The target is a DUF4189 domain-containing protein with this sequence: MKLGFLMIILTLVENGQLSAAFVNTATLEECEQRAAVVRGILAKGEYPIEQMVCRAAEVEFEPFAHGMEQFAEKQTYLVSFDDRTATVEAVASCEAAKAKAGRFCATSTQKIVAESE

The starting minibinder is: RKYKKYSKEEIQEYIKDIFKRLRRINNEKLEKRFRKVFKDALDIDDEDEKQEAFNIFFALFEQILWFLEKKQ

Predicted starting complex, target first:
């Protein structure tokens, strides 16, 4: 069961680069509820967010955990979404992503969960 | 997939570590923003909601820090 919902948080870091955080949820309602809490706190802290969306997605991400060495490495992702779904693909560079509307290129320390499990 | 649940001690230790790293980056605006976010997250009454918020904020801020720390 790999279909579910994904909270996608894109933050502008420097020089136009985006950082991404991903949160898996079982339902859209759960995703939106958690996003609303986080969005409110970030707004009060005046922390700018480029995108924060909840979308149906076929991929899952390893949950982030502080202090875990697997989160010391970054992976570049092409993130595309419409009003109901998102796709996330690991890519080597952002250049191809810039050619298509509705796509964002971001880095994350989180990895896509391997489907073989 | 199971999300980590943080003890009260772990939350405090991880927040301290993040601010130690922020001071080395020397970005006062970013430090103020992180501080306000963590303060408000600590004030969340519902424990499950608080845990979910910290999982998101640690993911967000740690990735930002890793980006900034590798800039040199």

All structures and binding changes described here are computed predictions rather than measurements.

The first candidate carries D17R and F67I. In the starting binder, Asp17 on helix 1 only grazes target His66, while Phe67 on helix 3 rests against target Val13 and Gln17. The modelled interface improves. Arg17 makes no lasting contact, but Ile67 keeps both partners and adds target Thr107. The binder also shifts, and its Asn27 gains a hydrogen bond to target Glu14. A compact, branched side chain may fit these target strands better than a ring. Both mutations are kept in the reference, the best design so far, on which each new candidate is built.

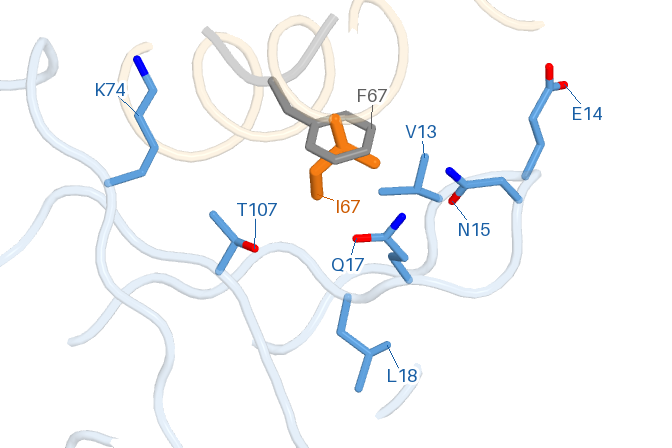
F67I near target Val13, Gln17 and Thr107, with the old side chain gray, the new one orange and target residues blue. Only one of the repeated predictions is pictured each time, with dashes for its possible hydrogen bonds; only those that persist from model to model count as bonds in the text.

Next come K2Y, Y14T and N27D. Binder Lys2 has no stable partner, Tyr14 lies against target Gly67 and Met68, and binder Asn27 bonds to target Glu14. Predicted affinity falls sharply. Tyr2 reaches target Pro63, but Thr14 loses contact, and Asp27 puts a negative charge beside Glu14. Repulsion in place of a hydrogen bond is a plausible cause.

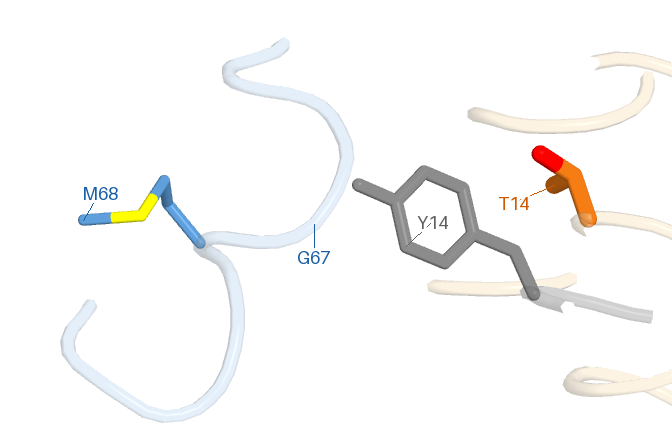
Y14T with target Gly67 and Met68.

N55S and W66F alter helix 3, where Asn55 touches target Phe64 and Trp66 meets target Lys74 and Thr107. The pair is predicted to weaken binding greatly. The binder moves, Ser55 has no steady contact, and Phe66 settles against target Ala72, Lys74 and Thr109. The smaller side chains may hold the helix less well in place.

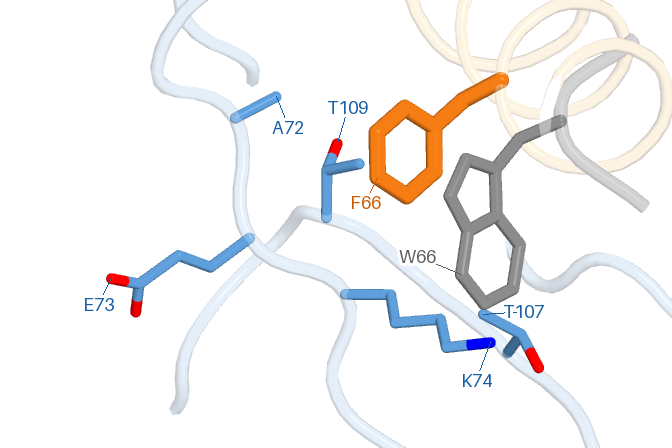
W66F among target Ala72, Lys74, Thr107 and Thr109.

Another candidate combines E10D and I67L. Glu10 hydrogen-bonds to target His66, and Ile67 contacts target Val13, Gln17 and Thr107. The modelled interface deteriorates markedly. Asp10 loses the bond, probably because it is shorter. Leu67 trades Gln17 for target Ser19 and adds a backbone hydrogen bond to target Asn15. Either mutation could be responsible, since even chemically similar residues differ in reach and shape.

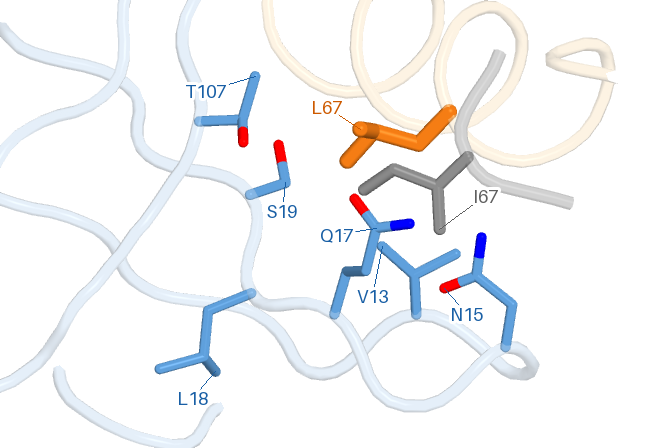
I67L beside target Val13, Asn15, Gln17, Ser19 and Thr107.

I18L, E52N and L68A are tried together. Ile18 brushes target Met68, Glu52 forms a salt bridge with target Arg34, and Leu68 leans on target Val13. Predicted affinity falls. Asn52 still touches Arg34 but cannot pair with its charge, and neither Leu18 nor Ala68 holds a contact. The lost salt bridge and nonpolar packing may both contribute.

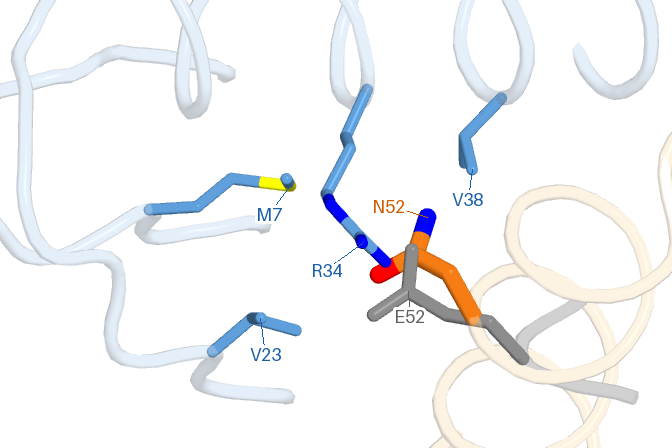
E52N with target Arg34 and Val38.

L60E and I64L change the middle of helix 3. Leu60 nestles among target Thr11, Ser19, Ala20 and Ala21, while Ile64 touches target Val13, Ser19 and Tyr47. Here predicted affinity falls steeply. The binder cannot be placed on the target with confidence, so its new contacts are unknown. A likely explanation is the cost of burying a charged glutamate against uncharged strand residues.

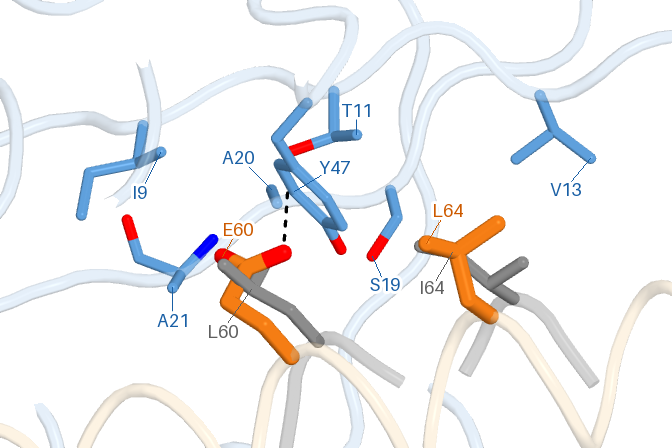
L60E and I64L with target Thr11, Val13, Ser19, Ala21 and Tyr47.

The next candidate carries R33Q, E62I and I64H. Arg33 lies along target Glu46, Tyr47 and Pro48, bonding to the Glu46 backbone. Glu62 touches target Phe71 and forms a salt bridge with target Lys74, and Ile64 meets target Val13, Ser19 and Tyr47. The set is predicted to strengthen binding. Gln33 retains the backbone bond, Ile62 sits against target Met68 and Phe71, and His64 hydrogen-bonds to target Glu14 and Tyr47 while still touching Val13. The new packing and hydrogen bonds probably outweigh the lost salt bridge, though their shares cannot be separated. All three mutations join the reference.

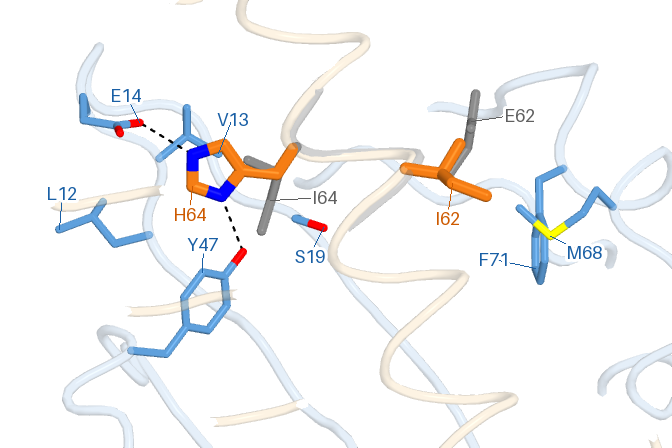
I64H and E62I with target Val13, Glu14, Tyr47, Met68 and Phe71.

On this reference come E10K, V37W and A59H. Glu10 bonds to target His66, Val37 on helix 2 contacts target Ile41 and Leu42, and Ala59 faces target Phe71. The modelled interface deteriorates severely. Lys10 loses the bond, Trp37 adds target Tyr47, and His59 instead meets target Ala21, Phe64 and Gln110. Binder Leu60 also loses its backbone hydrogen bond to target Ser19, suggesting that the added bulk disturbs the fit.

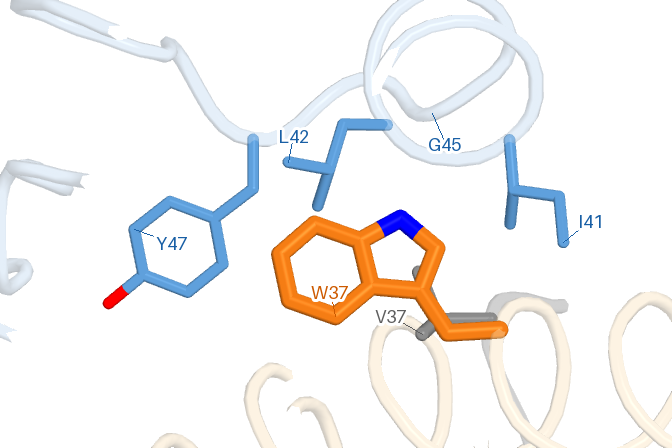
V37W beside target Ile41, Leu42 and Tyr47.

K5N and L60Q replace a loop lysine that skims target His66 and the leucine seated on the target's strands. They are predicted to weaken binding substantially. Asn5 has no stable partner, while Gln60 hydrogen-bonds to target Thr11, Ser19 and the Ile9 backbone as the binder shifts. These bonds may not repay the cost of removing water from a polar side chain.

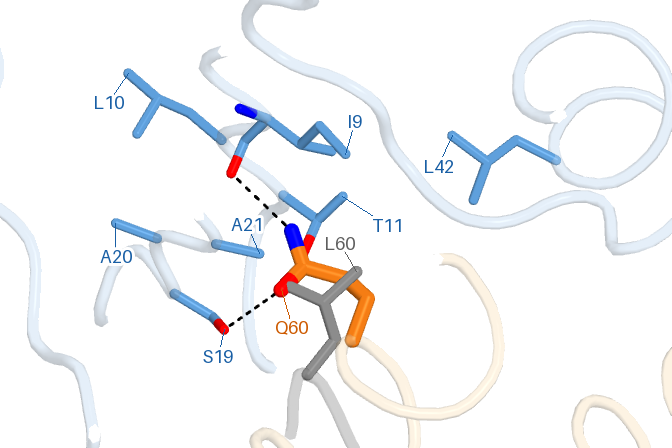
L60Q among target Ile9, Thr11, Ser19 and Ala21.

Q33H and F34Y sit on helix 2, where Gln33 contacts target Glu46 and Tyr47, and binder Phe34 also touches that tyrosine. Predicted affinity falls. His33 preserves the glutamine's contacts and adds target Gly45, but Tyr34 loses Tyr47, and binder Asn27 no longer bonds to target Glu14. The added hydroxyl may be hard to accommodate, although the histidine could share the blame.

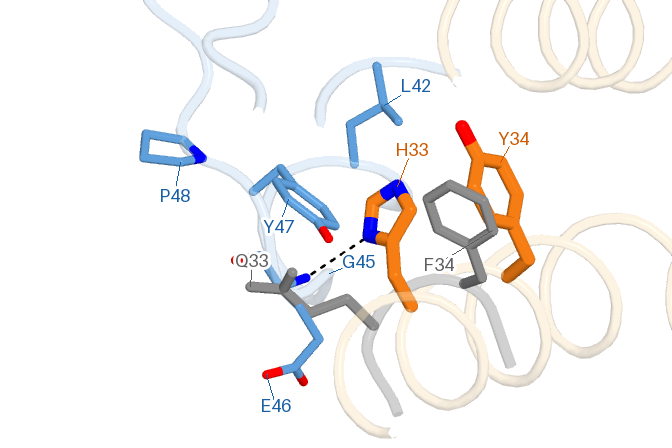
Q33H and F34Y with target Gly45, Glu46 and Tyr47.

Y14T returns, now with W66L. Tyr14 contacts target Gly67 and Met68, and Trp66 contacts target Lys74 and Thr107. Predicted affinity is essentially unchanged, and the reference stays. Thr14 just brushes target Glu69, while Leu66 touches target Ala72 and Lys74. Neither ring seems essential, which suggests that the earlier loss with Y14T owed more to its companion mutations, although the reference has since changed.

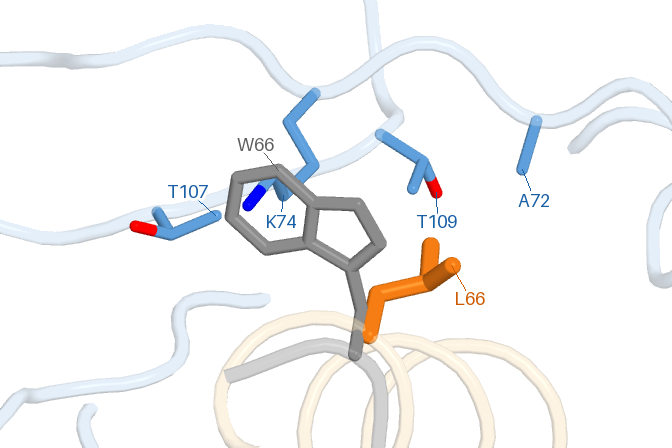
W66L near target Ala72, Lys74 and Thr107.

F34H and F57Y replace two phenylalanines: Phe34 against target Tyr47, and Phe57 against Val38, Ile41 and Leu42 of a target helix. The modelled interface deteriorates greatly. His34 makes no steady contact, and Tyr57 keeps only Ile41, hydrogen-bonding to its backbone. This largely hydrophobic surface probably prefers rings without polar groups.

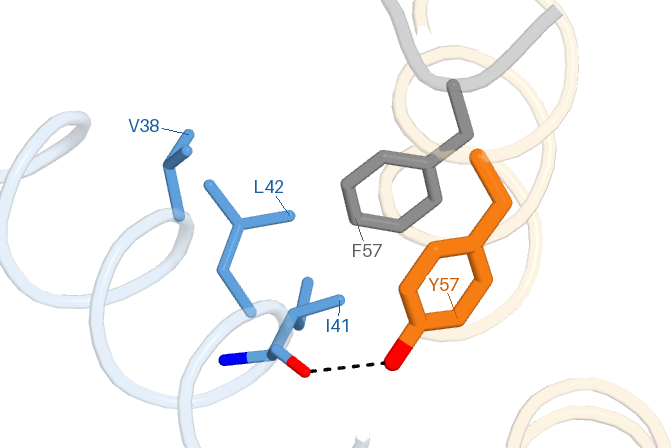
F57Y beside target Val38, Ile41 and Leu42.

A further candidate brings L30Y, I62F and H64V. Leu30 lightly touches target Glu14 and Tyr47, His64 hydrogen-bonds to both, and Ile62 contacts target Met68 and Phe71. The combination is predicted to weaken binding. Tyr30 bonds to the Glu14 backbone, Phe62 moves to target Phe64, His66 and Glu69, and Val64 retains only target Val13. Valine cannot supply the histidine's hydrogen bonds, which may explain part of the decline.

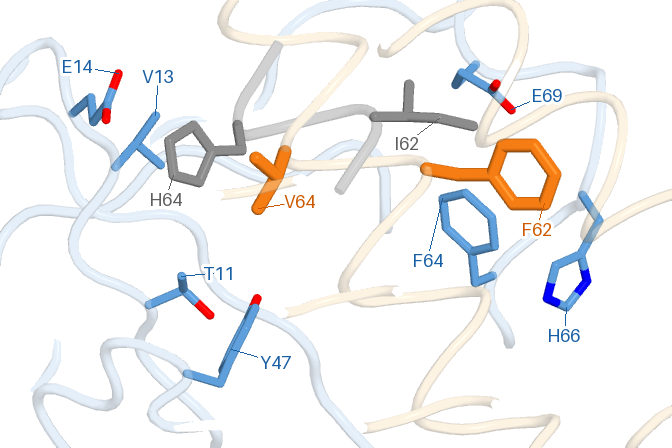
H64V and I62F with target Val13, Glu14, Tyr47, Phe64, His66 and Glu69.

F34Y is then paired with I62P, at positions facing target Tyr47 and the target's Met68 and Phe71, respectively. The result is a large fall in predicted affinity. Tyr34 keeps Tyr47 this time, whereas Pro62 loses contact with the target. Proline lacks the backbone hydrogen that a helix needs for its internal bonds, so it may also distort helix 3.

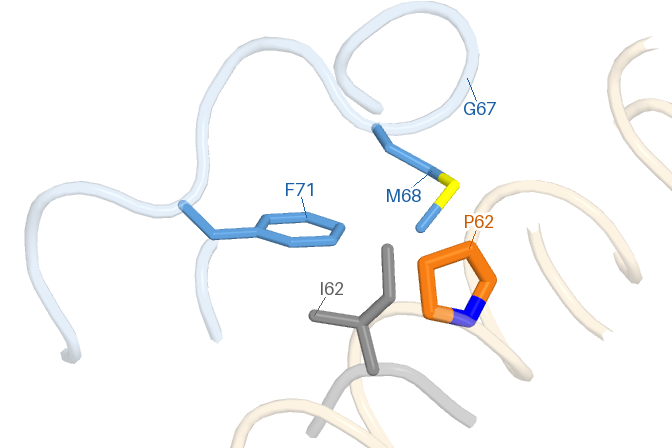
I62P near target Gly67, Met68 and Phe71.

N55T, L60V and Q63N all lie on helix 3. Asn55 touches target Phe64, Leu60 sits on the target's strands, and Gln63 hydrogen-bonds to target Ser19, Ser108, Thr109 and the Ala20 backbone. The modelled interface deteriorates sharply. Thr55 keeps its partner, but Asn63 loses the bond to Ser108, and Val60 touches only target Thr11 and Leu42. The shorter side chains probably fill this central region less completely.

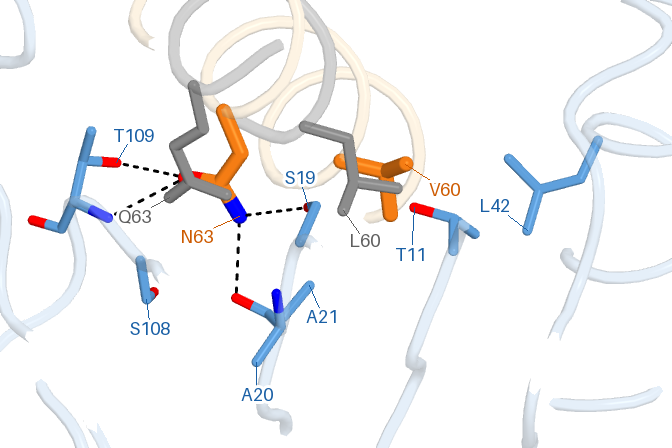
Q63N and L60V with target Thr11, Ser19, Leu42, Ser108 and Thr109.

Q33Y and K36Q change helix 2. Gln33 bonds to the backbone of target Glu46, and Lys36 rests on target Lys44 and Gly45, bringing like charges together. Predicted affinity falls. Tyr33 lies along target Glu46, Tyr47 and Pro48 without the hydrogen bond, while Gln36 keeps only Gly45. Binder Asp40 gains a salt bridge to Lys44, but the lost bond and packing may count for more than the better charge pairing.

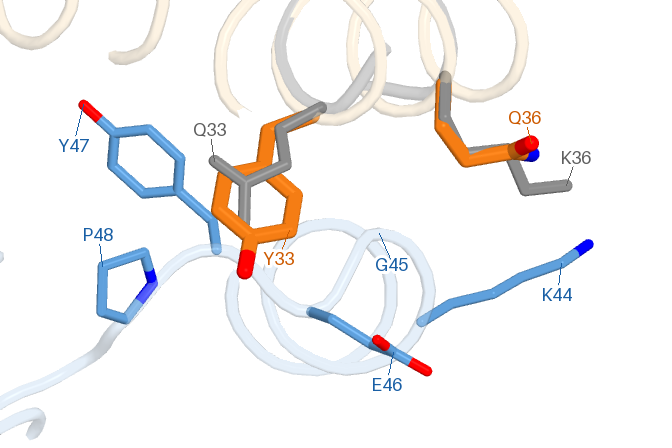
Q33Y and K36Q along target Lys44, Gly45, Glu46, Tyr47 and Pro48.

The best design overall is the reference carrying D17R, R33Q, E62I, I64H and F67I. Its interface is modelled with confidence, and it is predicted to bind far more strongly than the starting design.

Its sequence is: RKYKKYSKEEIQEYIKRIFKRLRRINNEKLEKQFRKVFKDALDIDDEDEKQEAFNIFFALFIQHLWILEKKQ

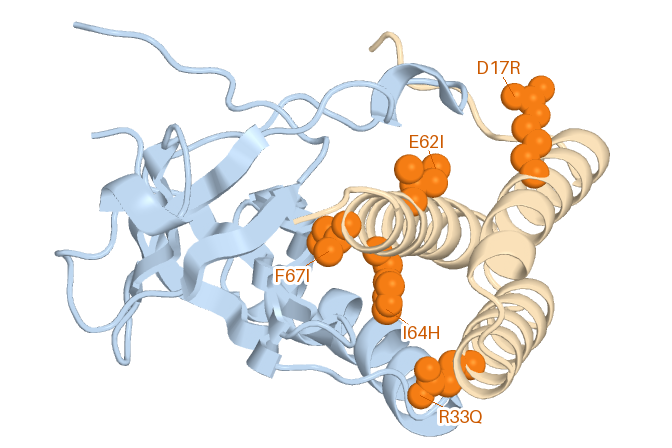
The final complex, with the target pale blue, the binder pale orange and the side chains that differ from the start as orange spheres.

For this target, the predictions favor an interface carried mainly by binder helix 3, though mutations were always combined and each preference is an inference. At its center, they favor leucine at 60 against the target's strands and glutamine at 63 bonding to target Ser19, Ser108 and Thr109. Around these belong isoleucine at 62 for target Met68 and Phe71, histidine at 64 for target Glu14 and Tyr47, and isoleucine at 67 for target Val13 and Thr107. Nonpolar binder residues Phe34, Val37 and Phe57 suit the target patch formed by Val38, Ile41, Leu42 and Tyr47.

At the edges, the predictions favor keeping polar links: binder Glu10 to target His66, Asn27 to target Glu14, Gln33 to the target's Glu46 backbone, and Glu52 to target Arg34. Binder positions 14 and 66 appear more tolerant. The predictions argue against charged, polar or shorter residues at 60, proline within helix 3, a negative charge at 27, more polar rings at 34 and 57, and added bulk at 37 and 59.